Fitting a two-helix minibinder to shikimate kinase

The site on shikimate kinase from Limosilactobacillus fermentum poses a mixed chemical problem. Hydrophobic side chains from a helix and a neighbouring strand lie among charged residues, so a binder has to cover a greasy surface while accommodating the charges around it.

Target sequence: MNLILVGFMGSGKTTVSTLLGEALQQPVYDLDDEVEKAACKPIPQIFADDGEASFRDLEHSALKEVVKRRQGILATGGGTPVAERNQRLLEHAQAPVILLTASPAETARRLGDGEGRPLASKLTPAELADLQDARRPAYDRCADLTIRTDKLSPTAVAKLIIAFLRIHQDQSA

Starting binder: QDKEKELEEIFEKFEKEFLEFIEELVKEFDEDGDEDALEELIKSFSKYFKRKKKQLIKEFEKKKKQ

Modelled complex:
């Protein structure tokens, strides 16, 4: 794996990972898609049929497999770094882990205005902010670099990440 | 002797790339002044840089004893 993106919903992980895949000519993996492939059904159906614990086991197994892949850009789910077993996988991964953040106000704007309907569409803006704050320590523990995206275009974020990757790759040689 | 020169060359390249990253940072942040975002990014990058420099020194010392 060349790079791992972590961050809350609305932080731009999907858009930035797509831009990076194009710029670096690397495959793009979404961890939620990998879980759905492994379960042969969508995540809401996994919760309904098998429960949250089964989803978290599938998520851990998918993460463990995906981080071992030789090439690609991995976008994780917003809750992926919360579990300690997943944090250990991210900390020991060869790939750098980059945290994309956005302020609570920008997160609410993106989720309401064009990021699509959030998975947690039943949460108020205040509840979203609380969840984002509760998850921040888990993100900070696994991240090698933190980029706040509030006033940066997705292209600017991708450029910064590419510059960082050059430094990381030279050190790994 | 050659190992010390090799390590010094690695550090010089590492520092040059650090400065190039800082230049790219300044270009992307200068227009509207999100000072908090810039400070957070510099802080995380500086922490990463220090950690990797320490790691390189340890790896060099291990190879020297082999």
């Amino acid at each position: 794996m060349n790079l791992i993106l972590v961050g809350f919903m609305g932080s731009g992980k999907t858009t930035v990972s797509t831009l990076l895949g194009e710029a670096l000519q690397q495959p793009v993996y979404d961890l939620d898609d990998e879980v759905e492939k492994a379960a042969c059904k969508p995540i809401p159906q996994i919760f309904a049929d098998d429960g949250e614990a089964s989803f978290r086991d599938l998520e851990h197994s998918a993460l463990k497999e995906v981080v071992k892949r030789r090439q690609g850009i991995l976008a994780t789910g917003g809750g992926t770094p919360v579990a300690e077993r997943n944090q250990r996988l991210l900390e020991h991964a060869q790939a750098p882990v980059i945290l994309l953040t956005a302020s609570p106000a920008e997160t609410a704007r993106r989720l309401g205005d064009g990021e699509g309907r959030p998975l947690a569409s039943k949460l108020t803006p205040a509840e979203l902010a609380d969840l984002q704050d509760a998850r921040r320590p888990a993100y900070d523990r696994c991240a090698d670099l933190t980029i706040r995206t509030d006033k940066l275009s997705p292209t600017a974020v991708a450029k910064l990440i590419i510059a960082f990757l050059r430094i990381h790759q030279d050190q790994s040689a | 002797q050659d190992k010390e020169k090799e390590l010094e060359e690695i550090f010089e390249k590492f520092e040059k790339e650090f400065l190039e990253f800082i230049e790219e940072l300044v270009k992307e942040f200068d227009e509207d002044g999100d000072e908090d975002a810039l400070e957070e990014l510099i802080k995380s990058f500086s922490k990463y840089f220090k950690r990797k420099k320490k790691q390189l020194i340890k790896e060099f010392e291990k190879k020297k004893k082999q």

The binder has 66 residues, forming two helices joined by a loop. Every change is made in the binder, and every residue numbered above 100 belongs to the target. All structures and binding effects here are computed and would need confirming by experiment. Each candidate is built on the current lead, initially the starting binder, and compared with it.

The first candidate is L41F, in the second helix, where leucine packs against the target's L145. Versus the current lead, it is predicted to bind worse. No reliable pose emerges, so its contacts are unknown, but the ring may be too bulky for the space leucine fills.

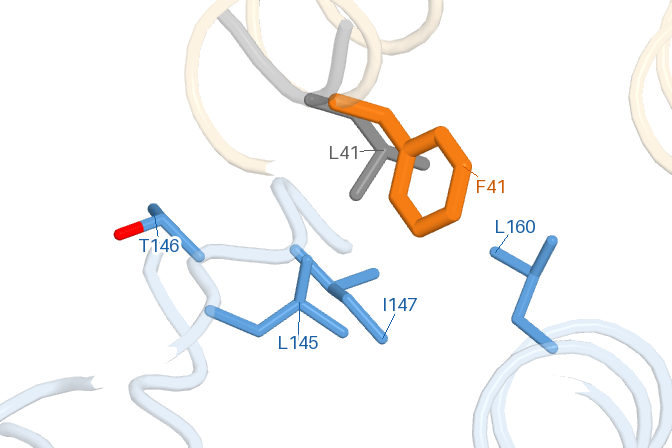
L41F near L145, T146, I147 and L160, with the old side chain gray, the new one orange and target residues blue. Each close-up shows one of several predicted models, with close polar atoms joined by dashes; the text follows the consensus of the predictions, so the two can differ.

E40N replaces a second-helix glutamate that forms a salt bridge with R136 and rests on T146. The binder carrying it shows a large loss of predicted affinity and cannot be placed with confidence. Asparagine is shorter and neutral, so it probably gives up the pairing with arginine.

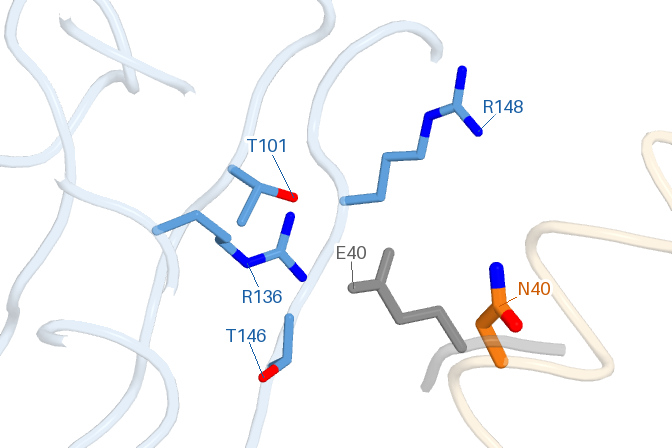
E40N beside R136, T146 and R148.

Next comes D34N/Y48L. In the loop, D34 pairs with R148 and touches K151; in the second helix, Y48 packs on D144 and F164 and hydrogen-bonds to H168. Predicted binding deteriorates, and the pose is uncertain. A charge and an aromatic hydrogen-bonding group disappear together, so either loss could matter.

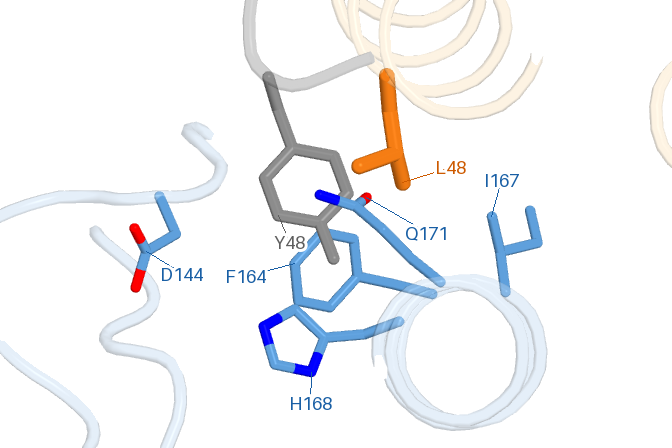
Y48L among D144, F164, I167 and H168.

Y48L is then tried alone, replacing the same tyrosine against D144, F164 and H168. The model suggests looser binding, again without a dependable pose. This change is enough to hurt, plausibly because leucine lacks both the ring and the hydroxyl. The effect of D34N remains open.

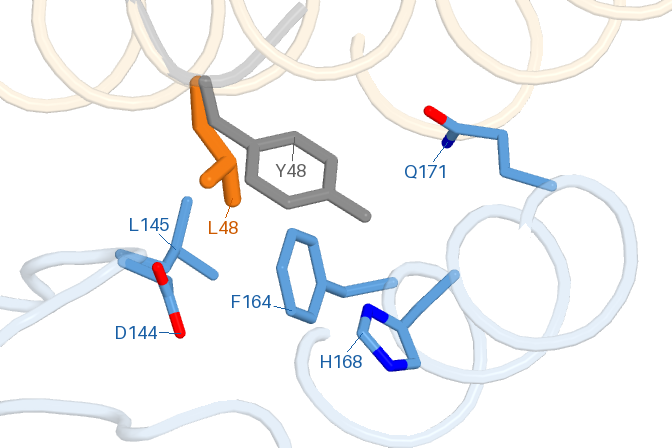
Y48L overlaid on the earlier pose, near D144, F164 and H168.

D34W/K52Y replaces the loop's partner for R148 and a second-helix lysine that only grazes H168. This candidate is predicted to bind worse than the current lead, and its placement is unresolved. Losing the acid or adding either large ring could be responsible.

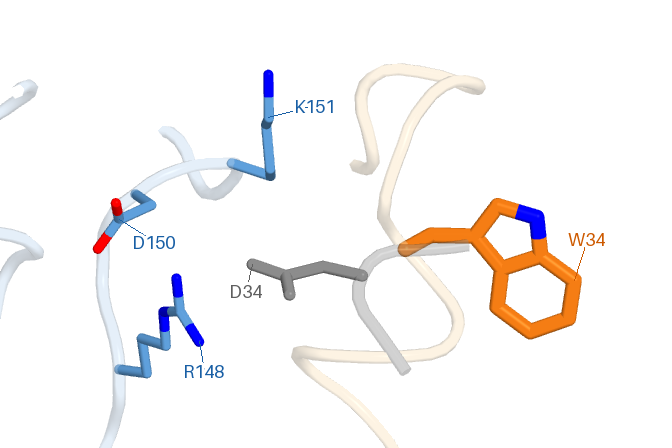
D34W beside R148, D150 and K151.

E40D shortens the acid that pairs with R136 by one methylene. It shows a loss of computed affinity, smaller than with asparagine, and yields no trustworthy pose. Together the two variants suggest that charge helps here, but that glutamate's reach matters too.

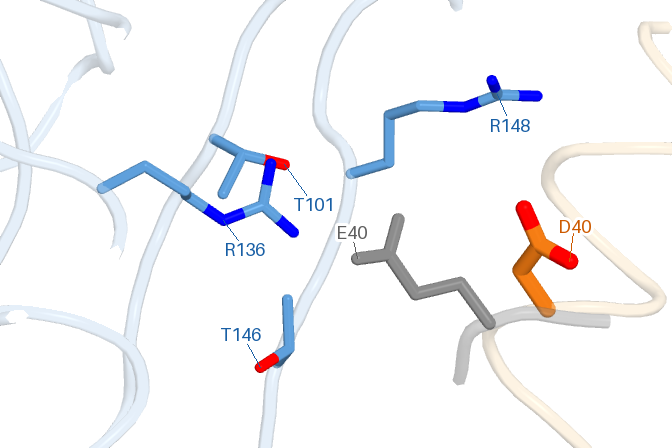
E40D near R136, T146 and R148.

S44N alters a second-helix serine that packs on L145 and T146 and hydrogen-bonds to the T146 backbone. Predicted binding deteriorates sharply, with no settled pose. A serine reaching the target's backbone implies a close approach, which may leave no room for an amide.

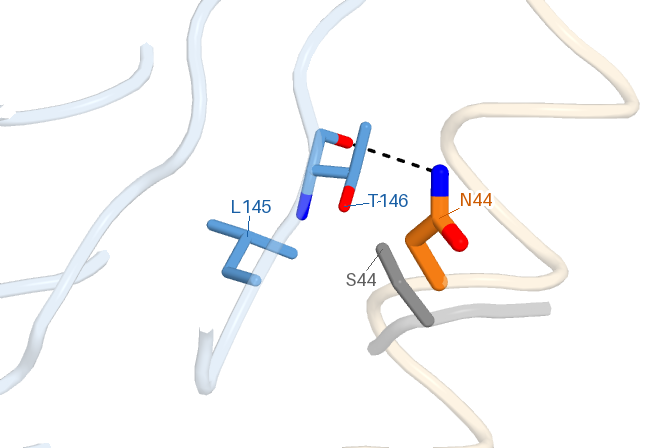
S44N against L145 and T146.

F21Y/S44W changes that serine along with a first-helix phenylalanine lying on A163, F164 and I167. The calculation suggests that the pair loosens binding, and it offers no firm pose. A hydroxyl on a greasy patch and an indole in a tight space are both plausible penalties, but they cannot be separated.

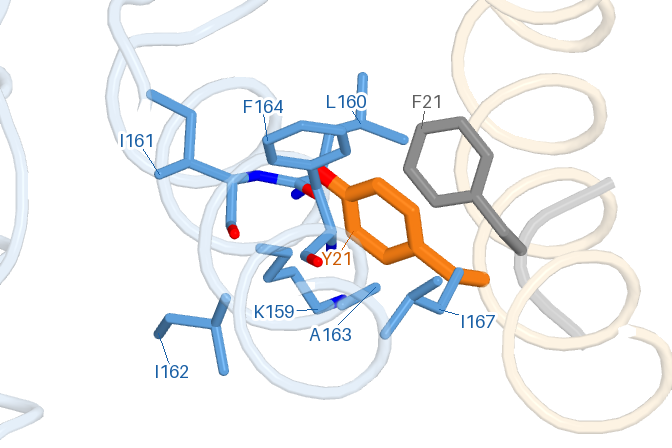
F21Y overlaid on the earlier pose, near A163, F164 and I167.

D34R/F45N reverses the loop charge facing R148 and replaces a second-helix ring that packs on L145, F164 and I167. The candidate is expected to bind worse, and its pose is uncertain. Repulsion between arginines, lost hydrophobic packing, or both could account for this.

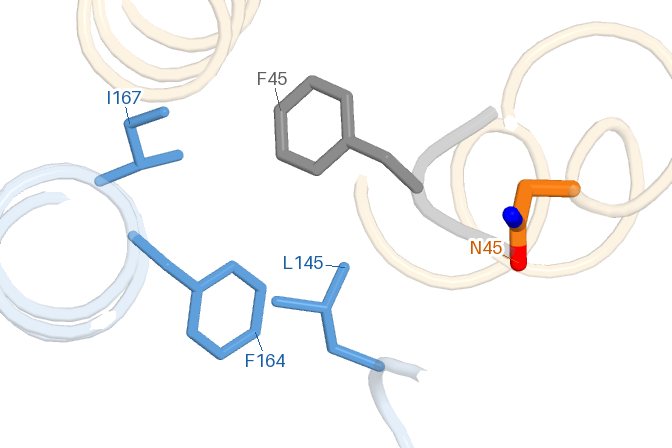
F45N overlaid on the earlier pose, near L145, F164 and I167.

E28Q neutralizes a first-helix glutamate that packs on A156 and L160 and forms a salt bridge with K159. It shows a gain in predicted affinity and becomes the current lead. Glutamine keeps the packing without the bridge. The binder's E24 now lies against K159, L160 and A163, while its L25 leaves L160. A neutral amide may be easier than a carboxylate to bury beside these hydrophobic residues.

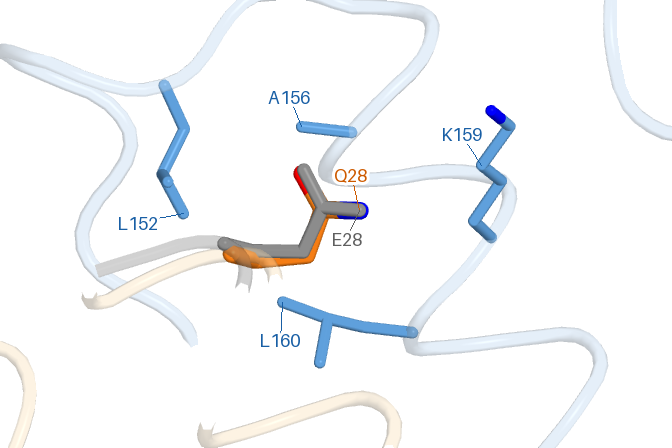
E28Q near L152, A156, K159 and L160.

On this background, K13Q/Y48H changes a first-helix lysine that brushes D170 and the tyrosine bonded to H168. Predicted binding declines, and no convincing pose is found. The smaller histidine may not reproduce tyrosine's contacts, though the lost positive charge could also contribute.

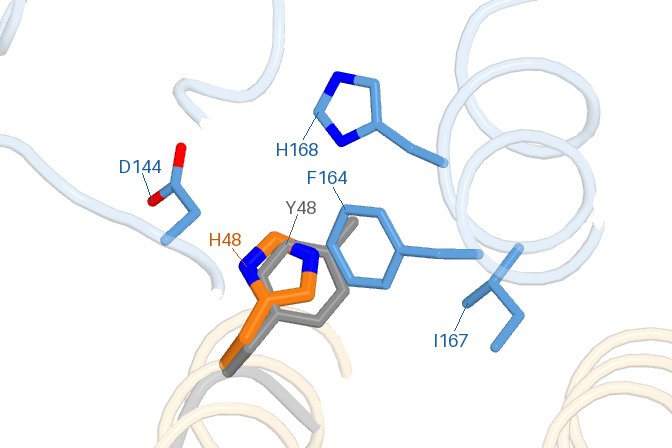
Y48H among D144, F164, I167 and H168.

D34G removes the loop side chain that meets R148 and K151. The model suggests much looser binding and cannot settle on a pose. Glycine offers nothing to these basic residues and may also make the loop too flexible.

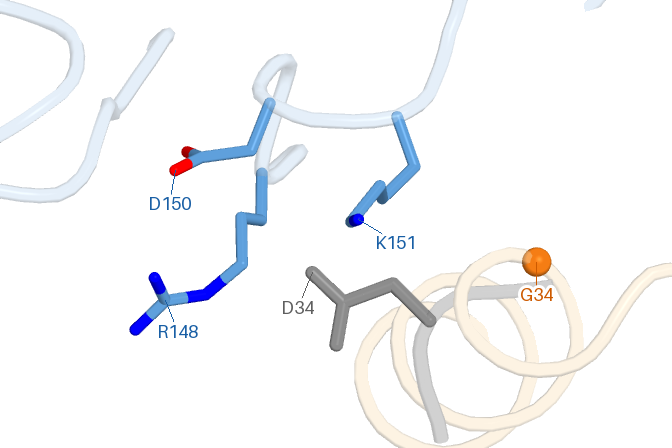
D34G near R148, D150 and K151.

E20D/D34Y shortens a first-helix glutamate paired with R166 and puts a ring in place of the same loop aspartate. Versus the current lead, it is predicted to bind worse. D20 makes no lasting contact, and Y34 only skims K151. The binder's L25 and L41 pick up L160, but E24 loses K159 and L160, and E17 loses D170. Two salt bridges vanish at once, leaving the cause ambiguous.

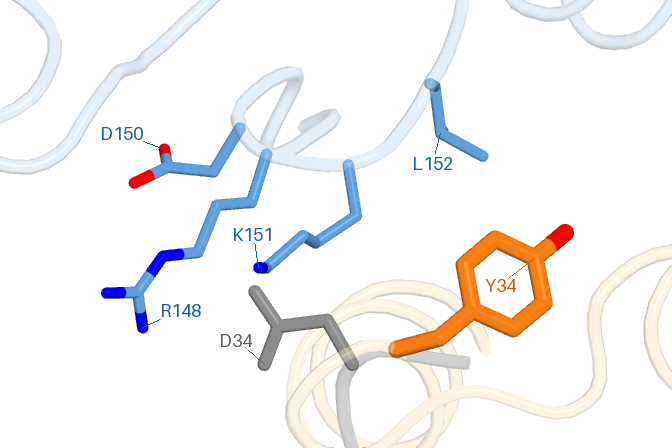
D34Y beside R148, K151 and L152.

E20D is next made alone, shortening only the partner of R166. It shows essentially no change in predicted affinity and is not carried forward. Aspartate again loses contact, and E17 again leaves D170. This bridge therefore looks dispensable, which points to D34Y as the likely liability in the previous pair.

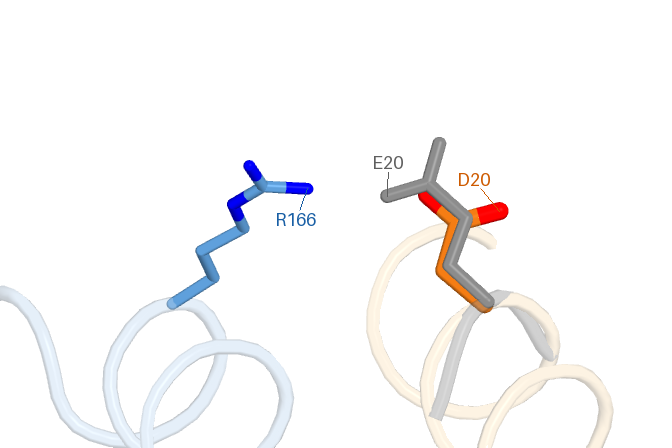
E20D and the target's R166.

Y48R puts a long cation in place of the ring contacting D144, F164 and H168. Predicted binding deteriorates greatly, with no reliable pose. Although D144 is a potential charge partner, arginine presumably cannot reproduce tyrosine's fit, a shortcoming it may share with leucine and histidine.

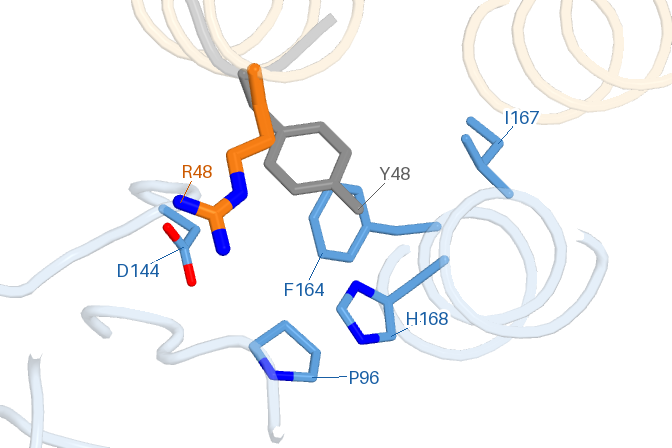
Y48R overlaid on the earlier pose, near D144, F164 and H168.

D32V changes a loop aspartate that has no consistent contact with the target. The modelled complex suggests tighter binding, and this candidate becomes the current lead, retaining E28Q. Valine packs on K151 and L152, and the binder's L41 gains L160. A small hydrophobic group probably suits both the leucine and the hydrocarbon stem of the lysine.

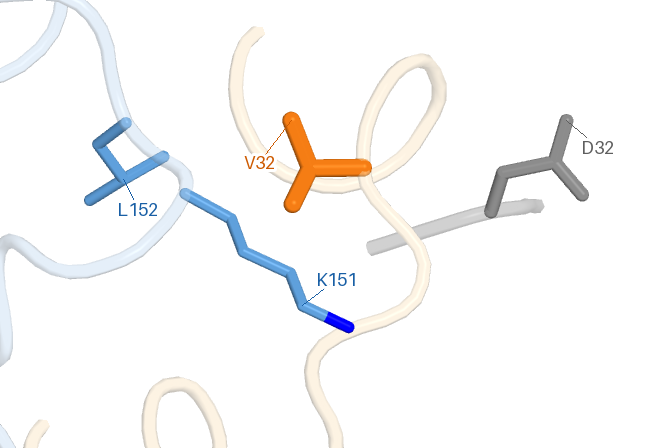
D32V against K151 and L152.

F14L/E17D alters two first-helix residues: F14 packs on I167 and Q171, while E17 touches I167 and sits close to the like charge of D170. The pair is predicted to bind far better, and both changes join the current lead. L14 now rests on D170, and D17 on R166 and I167. Elsewhere I10 gains S172, Y48 packs on H168 and F49 reaches I167, while K13 loses its packing on D170. Smaller side chains may let the target's C-terminal end settle closer. D17 is still near D170, so the like-charge pairing persists, and neither change can be credited alone.

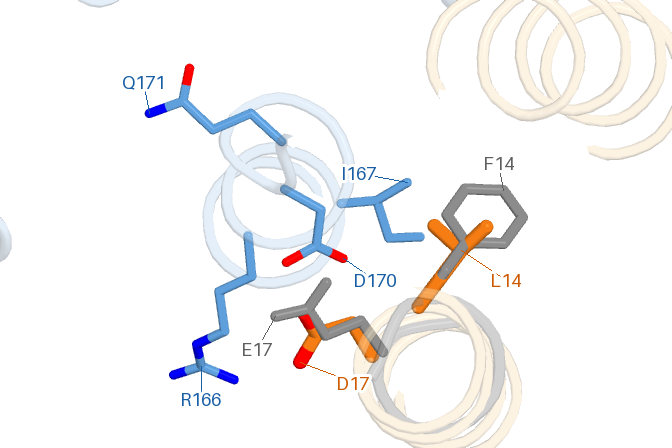
F14L/E17D near R166, I167, D170 and Q171.

E24F places a ring where a first-helix glutamate lies across K159, L160 and A163. It shows a large loss of computed affinity. Phenylalanine touches the same residues, and L14 gains Q171 and F29 gains L160, but I10 leaves S172 and both D17 and E20 lose R166. The ring may nudge the helix out of place, although the contacts do not fully explain so large a drop.

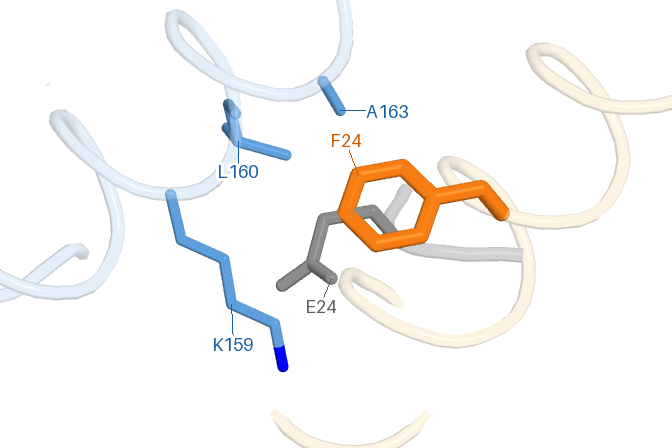
E24F against K159, L160 and A163.

A37L/K63L enlarges a second-helix alanine resting on R148 and replaces a lysine near the binder's end that packs on A173 and hydrogen-bonds to its backbone. Predicted binding deteriorates sharply. L37 still touches R148 and D34 gains a bridge to K151, but L63 has no stable contact, E40 loses R136 and T146, and F49 leaves I167. Leucine at 37 may wedge the helix away, or the lost terminal hydrogen bond may matter; the pair does not distinguish these.

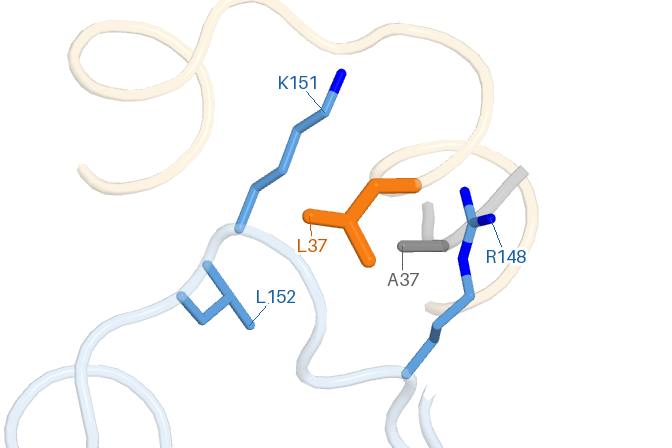
A37L beside R148, K151 and L152.

The best design overall carries F14L/E17D/E28Q/D32V. It is predicted to bind far better than the start, with a confidently modelled interface.

Final binder: QDKEKELEEIFEKLEKDFLEFIEELVKQFDEVGDEDALEELIKSFSKYFKRKKKQLIKEFEKKKKQ

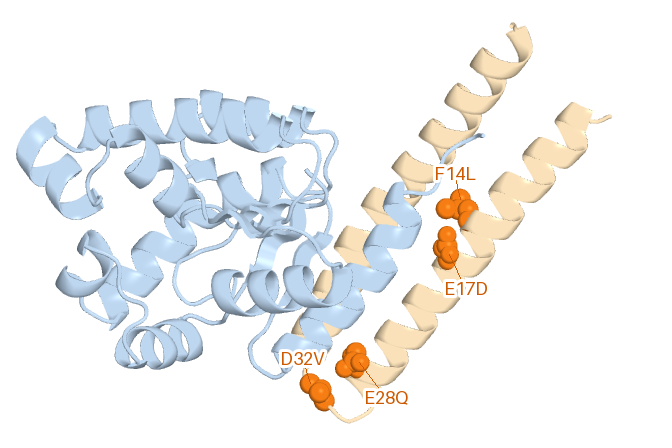
The final complex, with the target pale blue, the binder pale orange and the side chains that differ from the start as orange spheres.

The predictions favor a hydrophobic centre in which the binder's F21, L41 and F45 cover the target's L145, L160, A163, F164 and I167, though only L41 was changed alone. Around it they favor specific polar residues: a full-length glutamate at 40 for R136, a small serine at 44 for the T146 backbone, tyrosine at 48 for F164 and H168, and aspartate at 34 near R148 and K151, even though its bridge to R148 is absent from the final model.

At the edges, the models prefer neutral glutamine at 28, a small hydrophobe at 32, and the smaller leucine and aspartate at 14 and 17, taken together. Position 20 tolerates either acid. They argue against rings at 24 and 41, extra bulk at 44, glycine at 34, a shorter side chain at 40, and replacing Y48. The combination of A37 and K63 is also best kept.